Side-chain replacements in a nanobody against ribosomal protein uL24

The nanobody covers a patch of short strands and adjoining loops on uL24, a protein of the bacterial large ribosomal subunit. Several glycines leave the target's backbone exposed here, among charged side chains and a few small nonpolar ones.

Target sequence: MAEKFKIKKGDKVVVLTGKDKGRSGEVLRMLRAEHRALVQGVNMVKRHTRPSSGNQGGIIEKEAPIHISNLALADPKDGKPSRVGFRTLEDGRKVRFAKRSGEVIDL

Starting nanobody: QLQLVESGGGLVQAGGSMRLSCAASRNIHYDIVGWHRQAPGKQRELVAKILAKLEIYADSVKGRFTISRDNTKNTVYLQMNSLKVEDTAVYYCAAAETTLDDPYWGQGTQVTVSS

Here is the predicted structure of the unmutated complex.
Amino acid sequence: MAEKFKIKKGDKVVVLTGKDKGRSGEVLRMLRAEHRALVQGVNMVKRHTRPSSGNQGGIIEKEAPIHISNLALADPKDGKPSRVGFRTLEDGRKVRFAKRSGEVIDL
Amino acid sequence: QLQLVESGGGLVQAGGSMRLSCAASRNIHYDIVGWHRQAPGKQRELVAKILAKLEIYADSVKGRFTISRDNTKNTVYLQMNSLKVEDTAVYYCAAAETTLDDPYWGQGTQVTVSS
């Protein structure tokens, strides 16, 4: 069975520690084998690209991976860090919710 | 250093609509941005904010107000529909890079809703 991560692509998260503490962003991609994620606007690094045939090169900024232990879900109610829970809705769907506020995430 | 300039306030009848704008002096694409208001004799309160594309509203304005951001114009908007007399306040634009930073504030724009 694939291991189930509480945070996934598309989630809005807040950085809990490190140089970007307090910054928020959307999860762009999960790097599940590394327990890391790319989060929009978080852990930005500059890369120099070399000129090549048809490509002039330059400096680009892109997200570098951040370990998921440094992230928390942004609570849909107010954006504060929240833990993730699971529950079954009346229609039988199993959804994630923000434990802090009780707000459903997966709708 | 960031400067925020609000516009769009004025007098409007109850039930009406109004759109506020907030122009920023720099790119605010990744900032936490929002609107607060302060009625006479009351403390400043959150109206709406955008955090990581999440739109968060005070309960008193949900379903009536919409916050949006145009990153190509470095501008934040507040569309206010179904206005009520209790919405009368000075509305302030706010922006911060992180949840830990004190926000930068605009000078405010007056919104007056008459019955």

Numbering is sequential along each chain, not by an antibody scheme. Nothing was measured in a laboratory: every structure and outcome is a computer prediction.

Initially, the binder's CDR1 loop meets target Gln40 and Gly41, while CDR3 follows target Lys21 to Arg23. CDR2 spans target Lys12, Ser24 to Glu26, and the stretch from Ala74 to Gly79. Each mutant is made from the running best, beginning with the starting nanobody, and all replacements are in the binder.

1. Tyrosine in place of Lys53, in CDR2, is predicted to diminish binding. The lysine forms a salt bridge with target Glu26, whereas the mutant cannot be placed reliably on the target. A bulky, neutral ring may be a poor match for this charged spot.

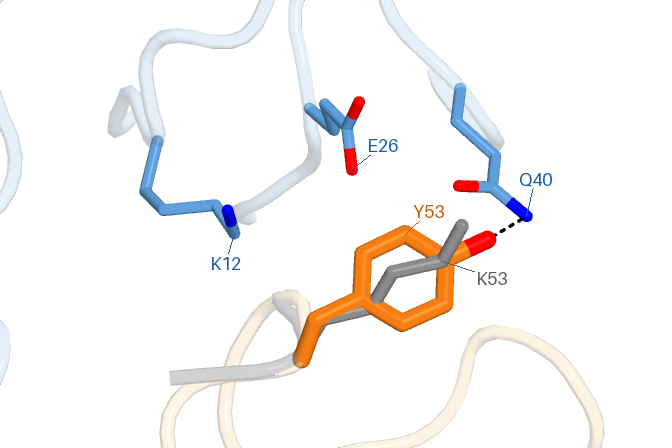
Tyrosine in place of Lys53 near target Lys12, Glu26 and Gln40, with the old side chain gray, the new one orange and target residues blue. Each close-up shows one of several predicted models, with close polar atoms joined by dashes; the text goes by what most predictions agree on, which may be fewer bonds.

2. With serine in place of Ala52 in CDR2 and glutamate in place of Leu100 in CDR3, predicted binding is reduced. The alanine rests against target Lys12, Ser24 and Gly25, and the leucine against target Lys21. Both replacements make nonpolar contact residues polar, but the new contacts are uncertain and the two effects cannot be separated.

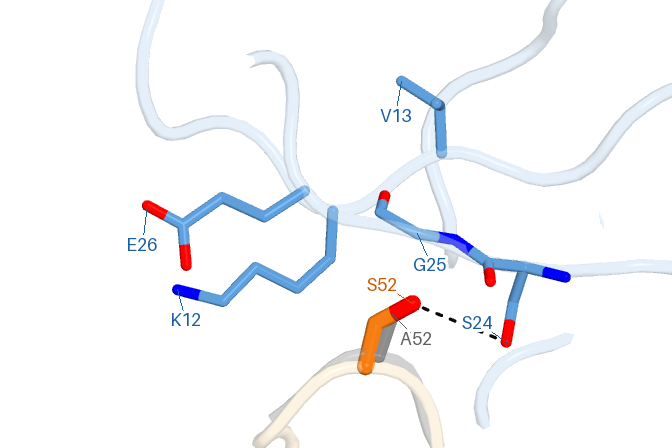
Serine in place of Ala52 near target Lys12, Ser24 and Gly25.

3. Leucine in place of Ile56, in CDR2, is predicted to diminish binding greatly. Isoleucine lies against target loop residues Lys77 and Asp78, and no dependable arrangement emerges with leucine. Since the two are isomers, the position of the branch probably matters.

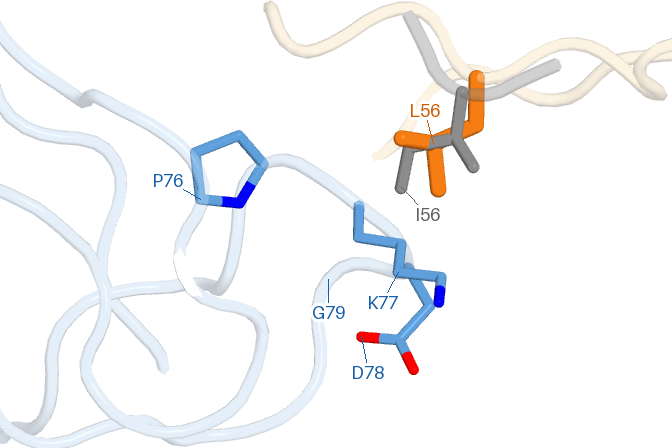
Leucine in place of Ile56 beside target Pro76 to Gly79.

4. Valine in place of Lys53 reduces predicted binding. The mutant's position is unclear, but valine cannot reproduce the salt bridge to target Glu26. A branched hydrocarbon seems an unsuitable neighbor for that carboxylate.

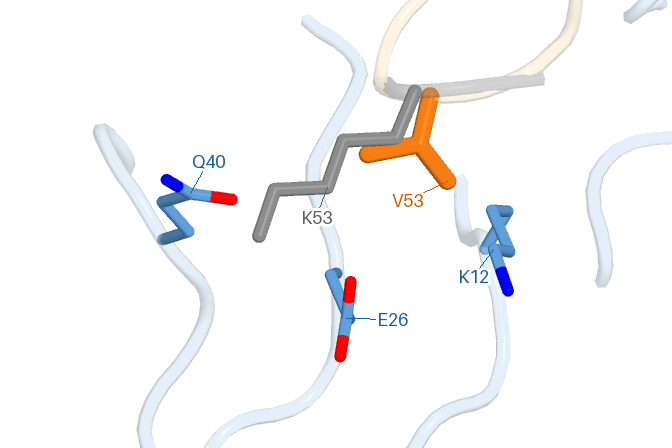
Valine in place of Lys53 near target Lys12, Glu26 and Gln40.

5. With threonine in place of Leu100, predicted binding is reduced. Leucine leans on target Lys21, while threonine's contacts remain unresolved. Lysine has a long hydrocarbon stem beneath its charge, which a larger nonpolar partner may cover better.

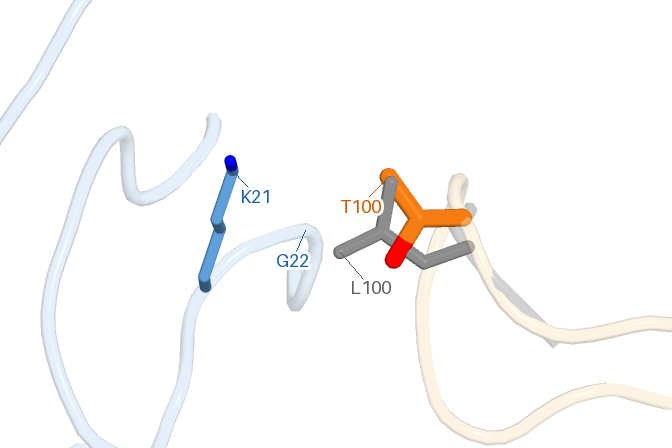
Threonine in place of Leu100 beside target Lys21 and Gly22.

6. Aspartate in place of Ile56 is predicted to diminish binding sharply. Isoleucine's fit against target Lys77 and Asp78 gives way to an uncertain complex. Although aspartate could in principle pair with the lysine, it removes nonpolar surface and may repel the target's own aspartate.

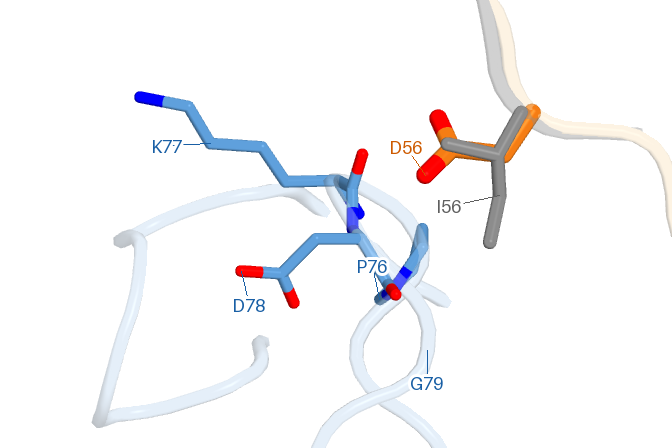
Aspartate in place of Ile56, overlaid on the running best's pose, beside target Pro76 to Gly79.

7. Phenylalanine in place of Tyr30 in CDR1, together with valine in place of Ile56, greatly reduces predicted binding. The ring that covers target Gln40 and Gly41 loses its hydroxyl, and the side chain against target Lys77 and Asp78 loses a carbon. The resulting model is too doubtful to show which small trim matters.

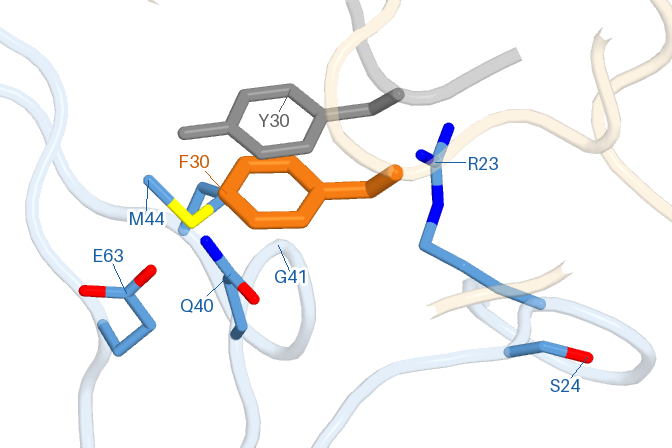
Phenylalanine in place of Tyr30 near target Arg23, Gln40, Gly41 and Glu63.

8. With leucine in place of Ala52, predicted binding is much reduced. Alanine's methyl group sits close against target Lys12, Ser24 and Gly25, and the mutant finds no convincing fit. There is probably too little room for three more carbons.

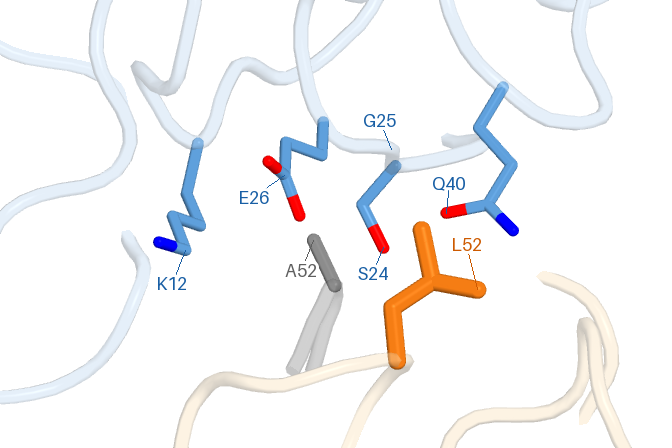
Leucine in place of Ala52, overlaid on the running best's pose, near target Lys12, Ser24 and Gly25.

9. Glutamine in place of Tyr30 and valine in place of Glu97, in CDR3, are predicted to diminish binding greatly. The pair removes both the ring over target Gln40 and Gly41 and a salt bridge to target Arg23. No trustworthy contacts take their place, and neither loss can be singled out.

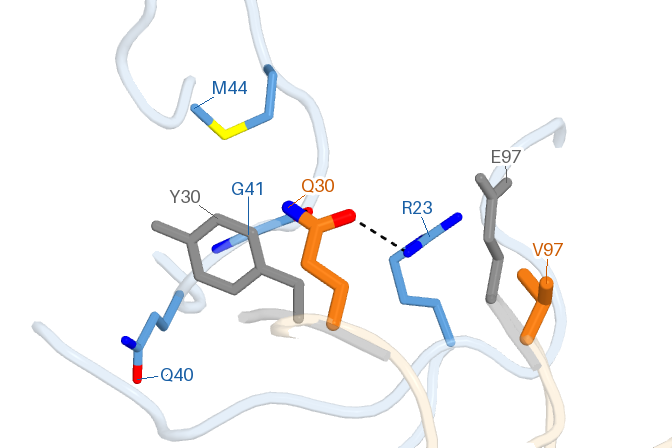
Glutamine in place of Tyr30 and valine in place of Glu97 near target Arg23, Gln40 and Gly41.

10. Glycine in place of Tyr30 sharply reduces predicted binding. No side chain remains here to cover target Gln40 and Gly41, and the binder's placement becomes uncertain. This suggests that the ring matters, perhaps because its flat face suits the exposed backbone around a target glycine.

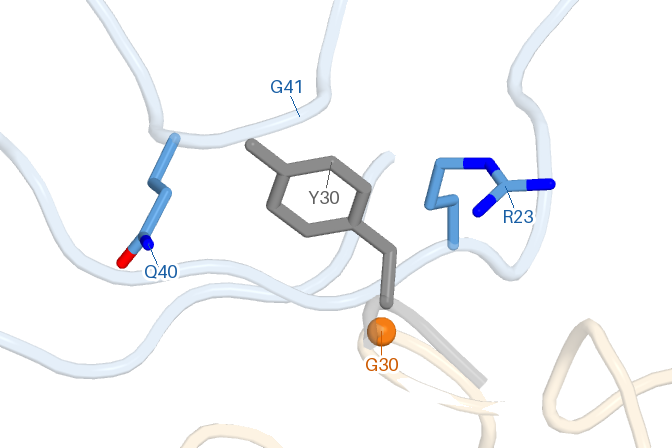
Glycine in place of Tyr30 near target Arg23, Gln40 and Gly41.

11. With serine in place of both Ala52 and Thr98, predicted binding is greatly reduced. The alanine touches target Lys12, Ser24 and Gly25, and the CDR3 threonine touches target Gly22 and Arg23. One position gains a hydroxyl and the other loses a methyl, but the poorly defined complex does not reveal the cause. The starting nanobody remains the running best.

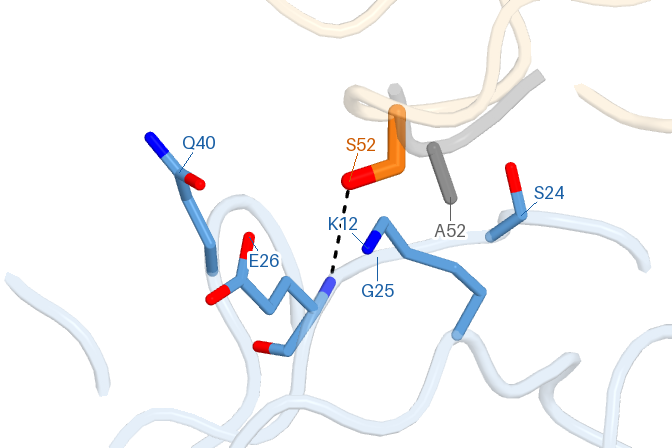
Serine in place of Ala52 near target Lys12, Ser24, Gly25 and Glu26.

12. Isoleucine in place of Thr99, in CDR3, is predicted to boost binding greatly. Both residues rest on target Gly22 and share a backbone-to-backbone hydrogen bond with it, while threonine's additional bond to that glycine is lost. These contacts alone do not explain the gain, though a larger nonpolar side chain may suit nearby target Val14 and Pro81. This mutant becomes the running best.

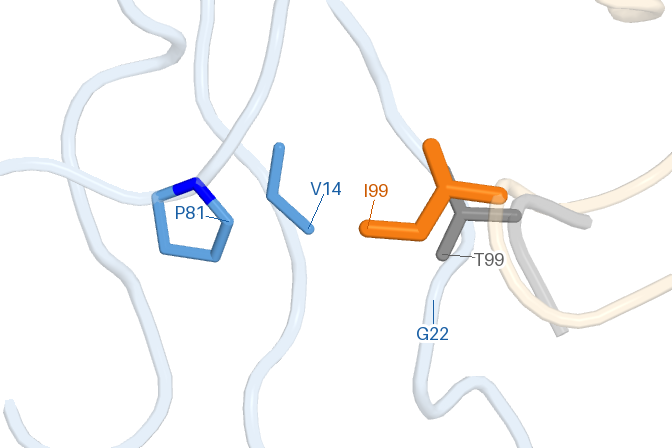
Isoleucine in place of Thr99 near target Val14, Gly22 and Pro81.

13. Alanine in place of Ile99 greatly reduces predicted binding. Alanine could still offer its backbone to target Gly22, yet no reliable complex results. With threonine also ranking below isoleucine, nonpolar bulk appears valuable here.

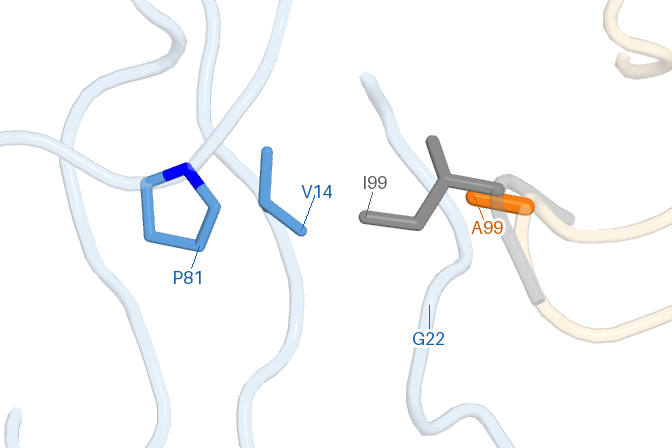
Alanine in place of Ile99 near target Val14, Gly22 and Pro81.

14. Tryptophan in place of Tyr30 is predicted to diminish binding sharply. The new ring still covers target Gln40 and Gly41, but over in CDR2, binder Leu54 loses touch with target Ala74. The larger ring may shift the binder, although so modest a change hardly accounts for the size of the drop.

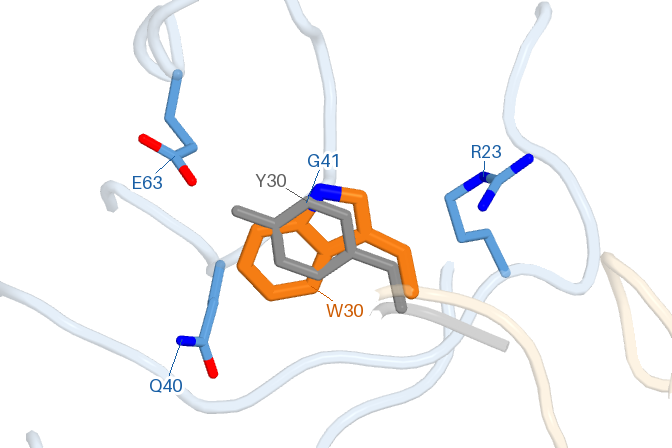
Tryptophan in place of Tyr30 near target Arg23, Gln40, Gly41 and Glu63.

15. With serine in place of Lys53 and arginine in place of Glu97, predicted binding is improved. The salt bridge to target Glu26 becomes a hydrogen bond from serine. The one to target Arg23 gives way to a hydrogen bond from the new arginine's backbone, with two positive charges now close together. Binder Leu54 also parts from target Ala74. These contacts offer no clear reason for the gain, and neither replacement can take sole credit. Both join Ile99 in the running best.

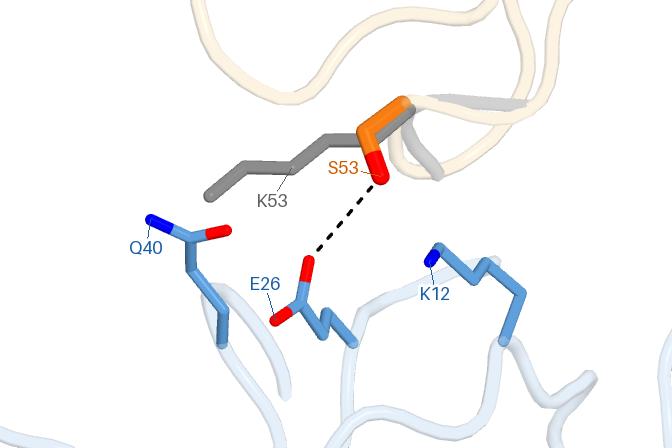
Serine in place of Lys53 near target Lys12, Glu26 and Gln40.

16. Tyrosine in place of Ile32 in CDR1 and serine in place of Leu51 in CDR2 greatly reduce predicted binding. The isoleucine has no consistent target contact, whereas the leucine lies against target Ser24 and Gly79. With the mutant's geometry in doubt, lost leucine packing and crowding by tyrosine are both possible causes.

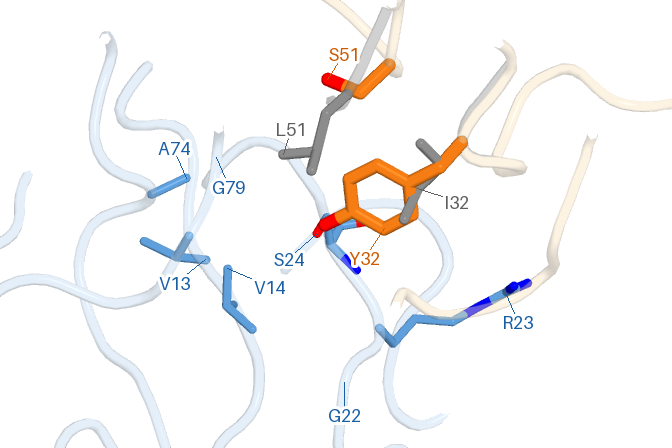
Serine in place of Leu51 and tyrosine in place of Ile32, overlaid on the running best's pose, near target Val14, Ser24 and Gly79.

17. Serine in place of Thr98 is predicted to boost binding. Serine stays against target Gly22 and Arg23 and adds hydrogen bonds to the backbone of target Lys21 and Gly22. Binder Arg97 loses its backbone bond to target Arg23, but now lies against that residue and bonds to the backbone of target Gly41. Removing the methyl may let CDR3 settle closer, and the replacement enters the running best. Mutant 11 also carried it, so that loss may reflect the serine at position 52 or the different background.

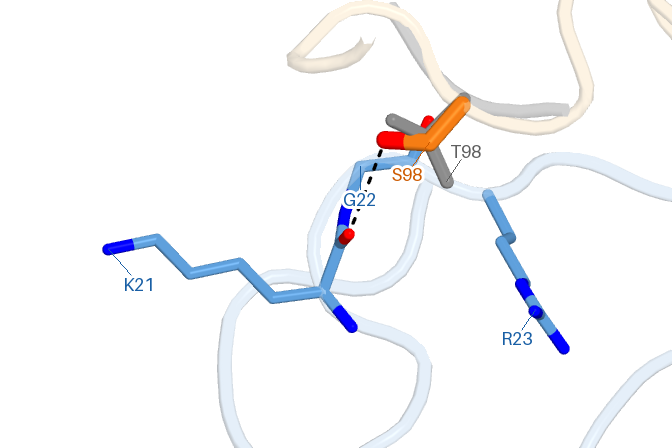
Serine in place of Thr98 beside target Lys21, Gly22 and Arg23.

18. With threonine in place of Tyr30 and glycine in place of Ser53, predicted binding is greatly reduced. Threonine keeps tyrosine's contact with target Gly41 but not with Gln40. Binder Ser53 by now only grazes target Lys12 and Glu26, and glycine brushes Lys12 alone. In CDR3, Arg97 and Ser98 lose their hydrogen bonds to target Gly41 and Gly22, respectively. Losing the ring is a plausible cause, given mutant 10, but this pair does not isolate it.

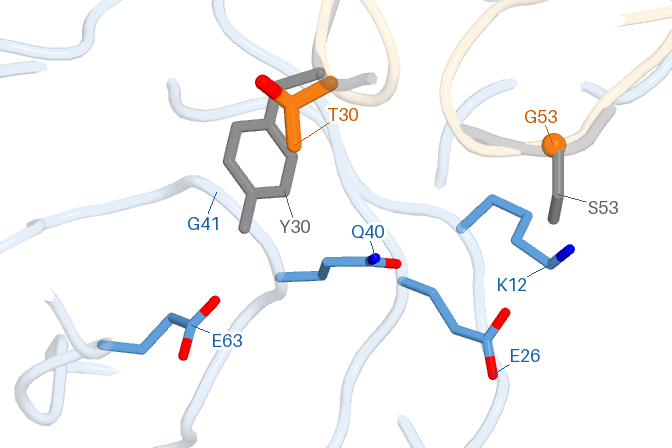
Threonine in place of Tyr30 and glycine in place of Ser53 near target Lys12, Glu26, Gln40 and Gly41.

The best design overall is mutant 17, which carries Ser53, Arg97, Ser98 and Ile99. Its predicted binding is greatly improved over the start, and its interface is modelled with confidence.

Final sequence: QLQLVESGGGLVQAGGSMRLSCAASRNIHYDIVGWHRQAPGKQRELVAKILASLEIYADSVKGRFTISRDNTKNTVYLQMNSLKVEDTAVYYCAAARSILDDPYWGQGTQVTVSS

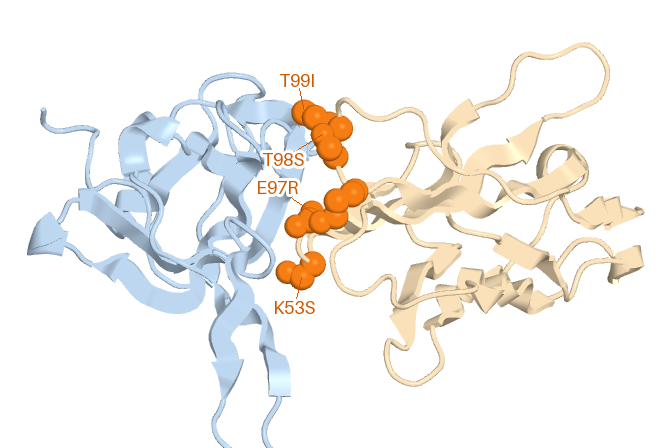
The whole final complex, with the target pale blue, the binder pale orange and side chains that differ from the start as orange spheres.

Against this target, the predictions favor a CDR3 that follows the exposed backbone around target Gly22. That means a small hydrogen-bonding serine at binder position 98, a bulky nonpolar isoleucine at 99 and leucine at 100. Serine at 53 and arginine at 97 are favored as a pair, so the starting salt bridges appear dispensable.

Elsewhere, they favor keeping binder Tyr30 over target Gln40 and Gly41, little Ala52 against target Lys12, Ser24 and Gly25, and Ile56 against target Lys77 and Asp78. Binder Leu51 and Leu54 add nonpolar packing, while binder His29 and Lys49 form hydrogen bonds to target Gln40 and the Asp78 backbone, respectively. The predictions argue against removing or enlarging the ring at binder position 30, adding bulk at 52, using tyrosine or valine at 53, changing shape or charge at 56, and shrinking the side chains at 99 or 100.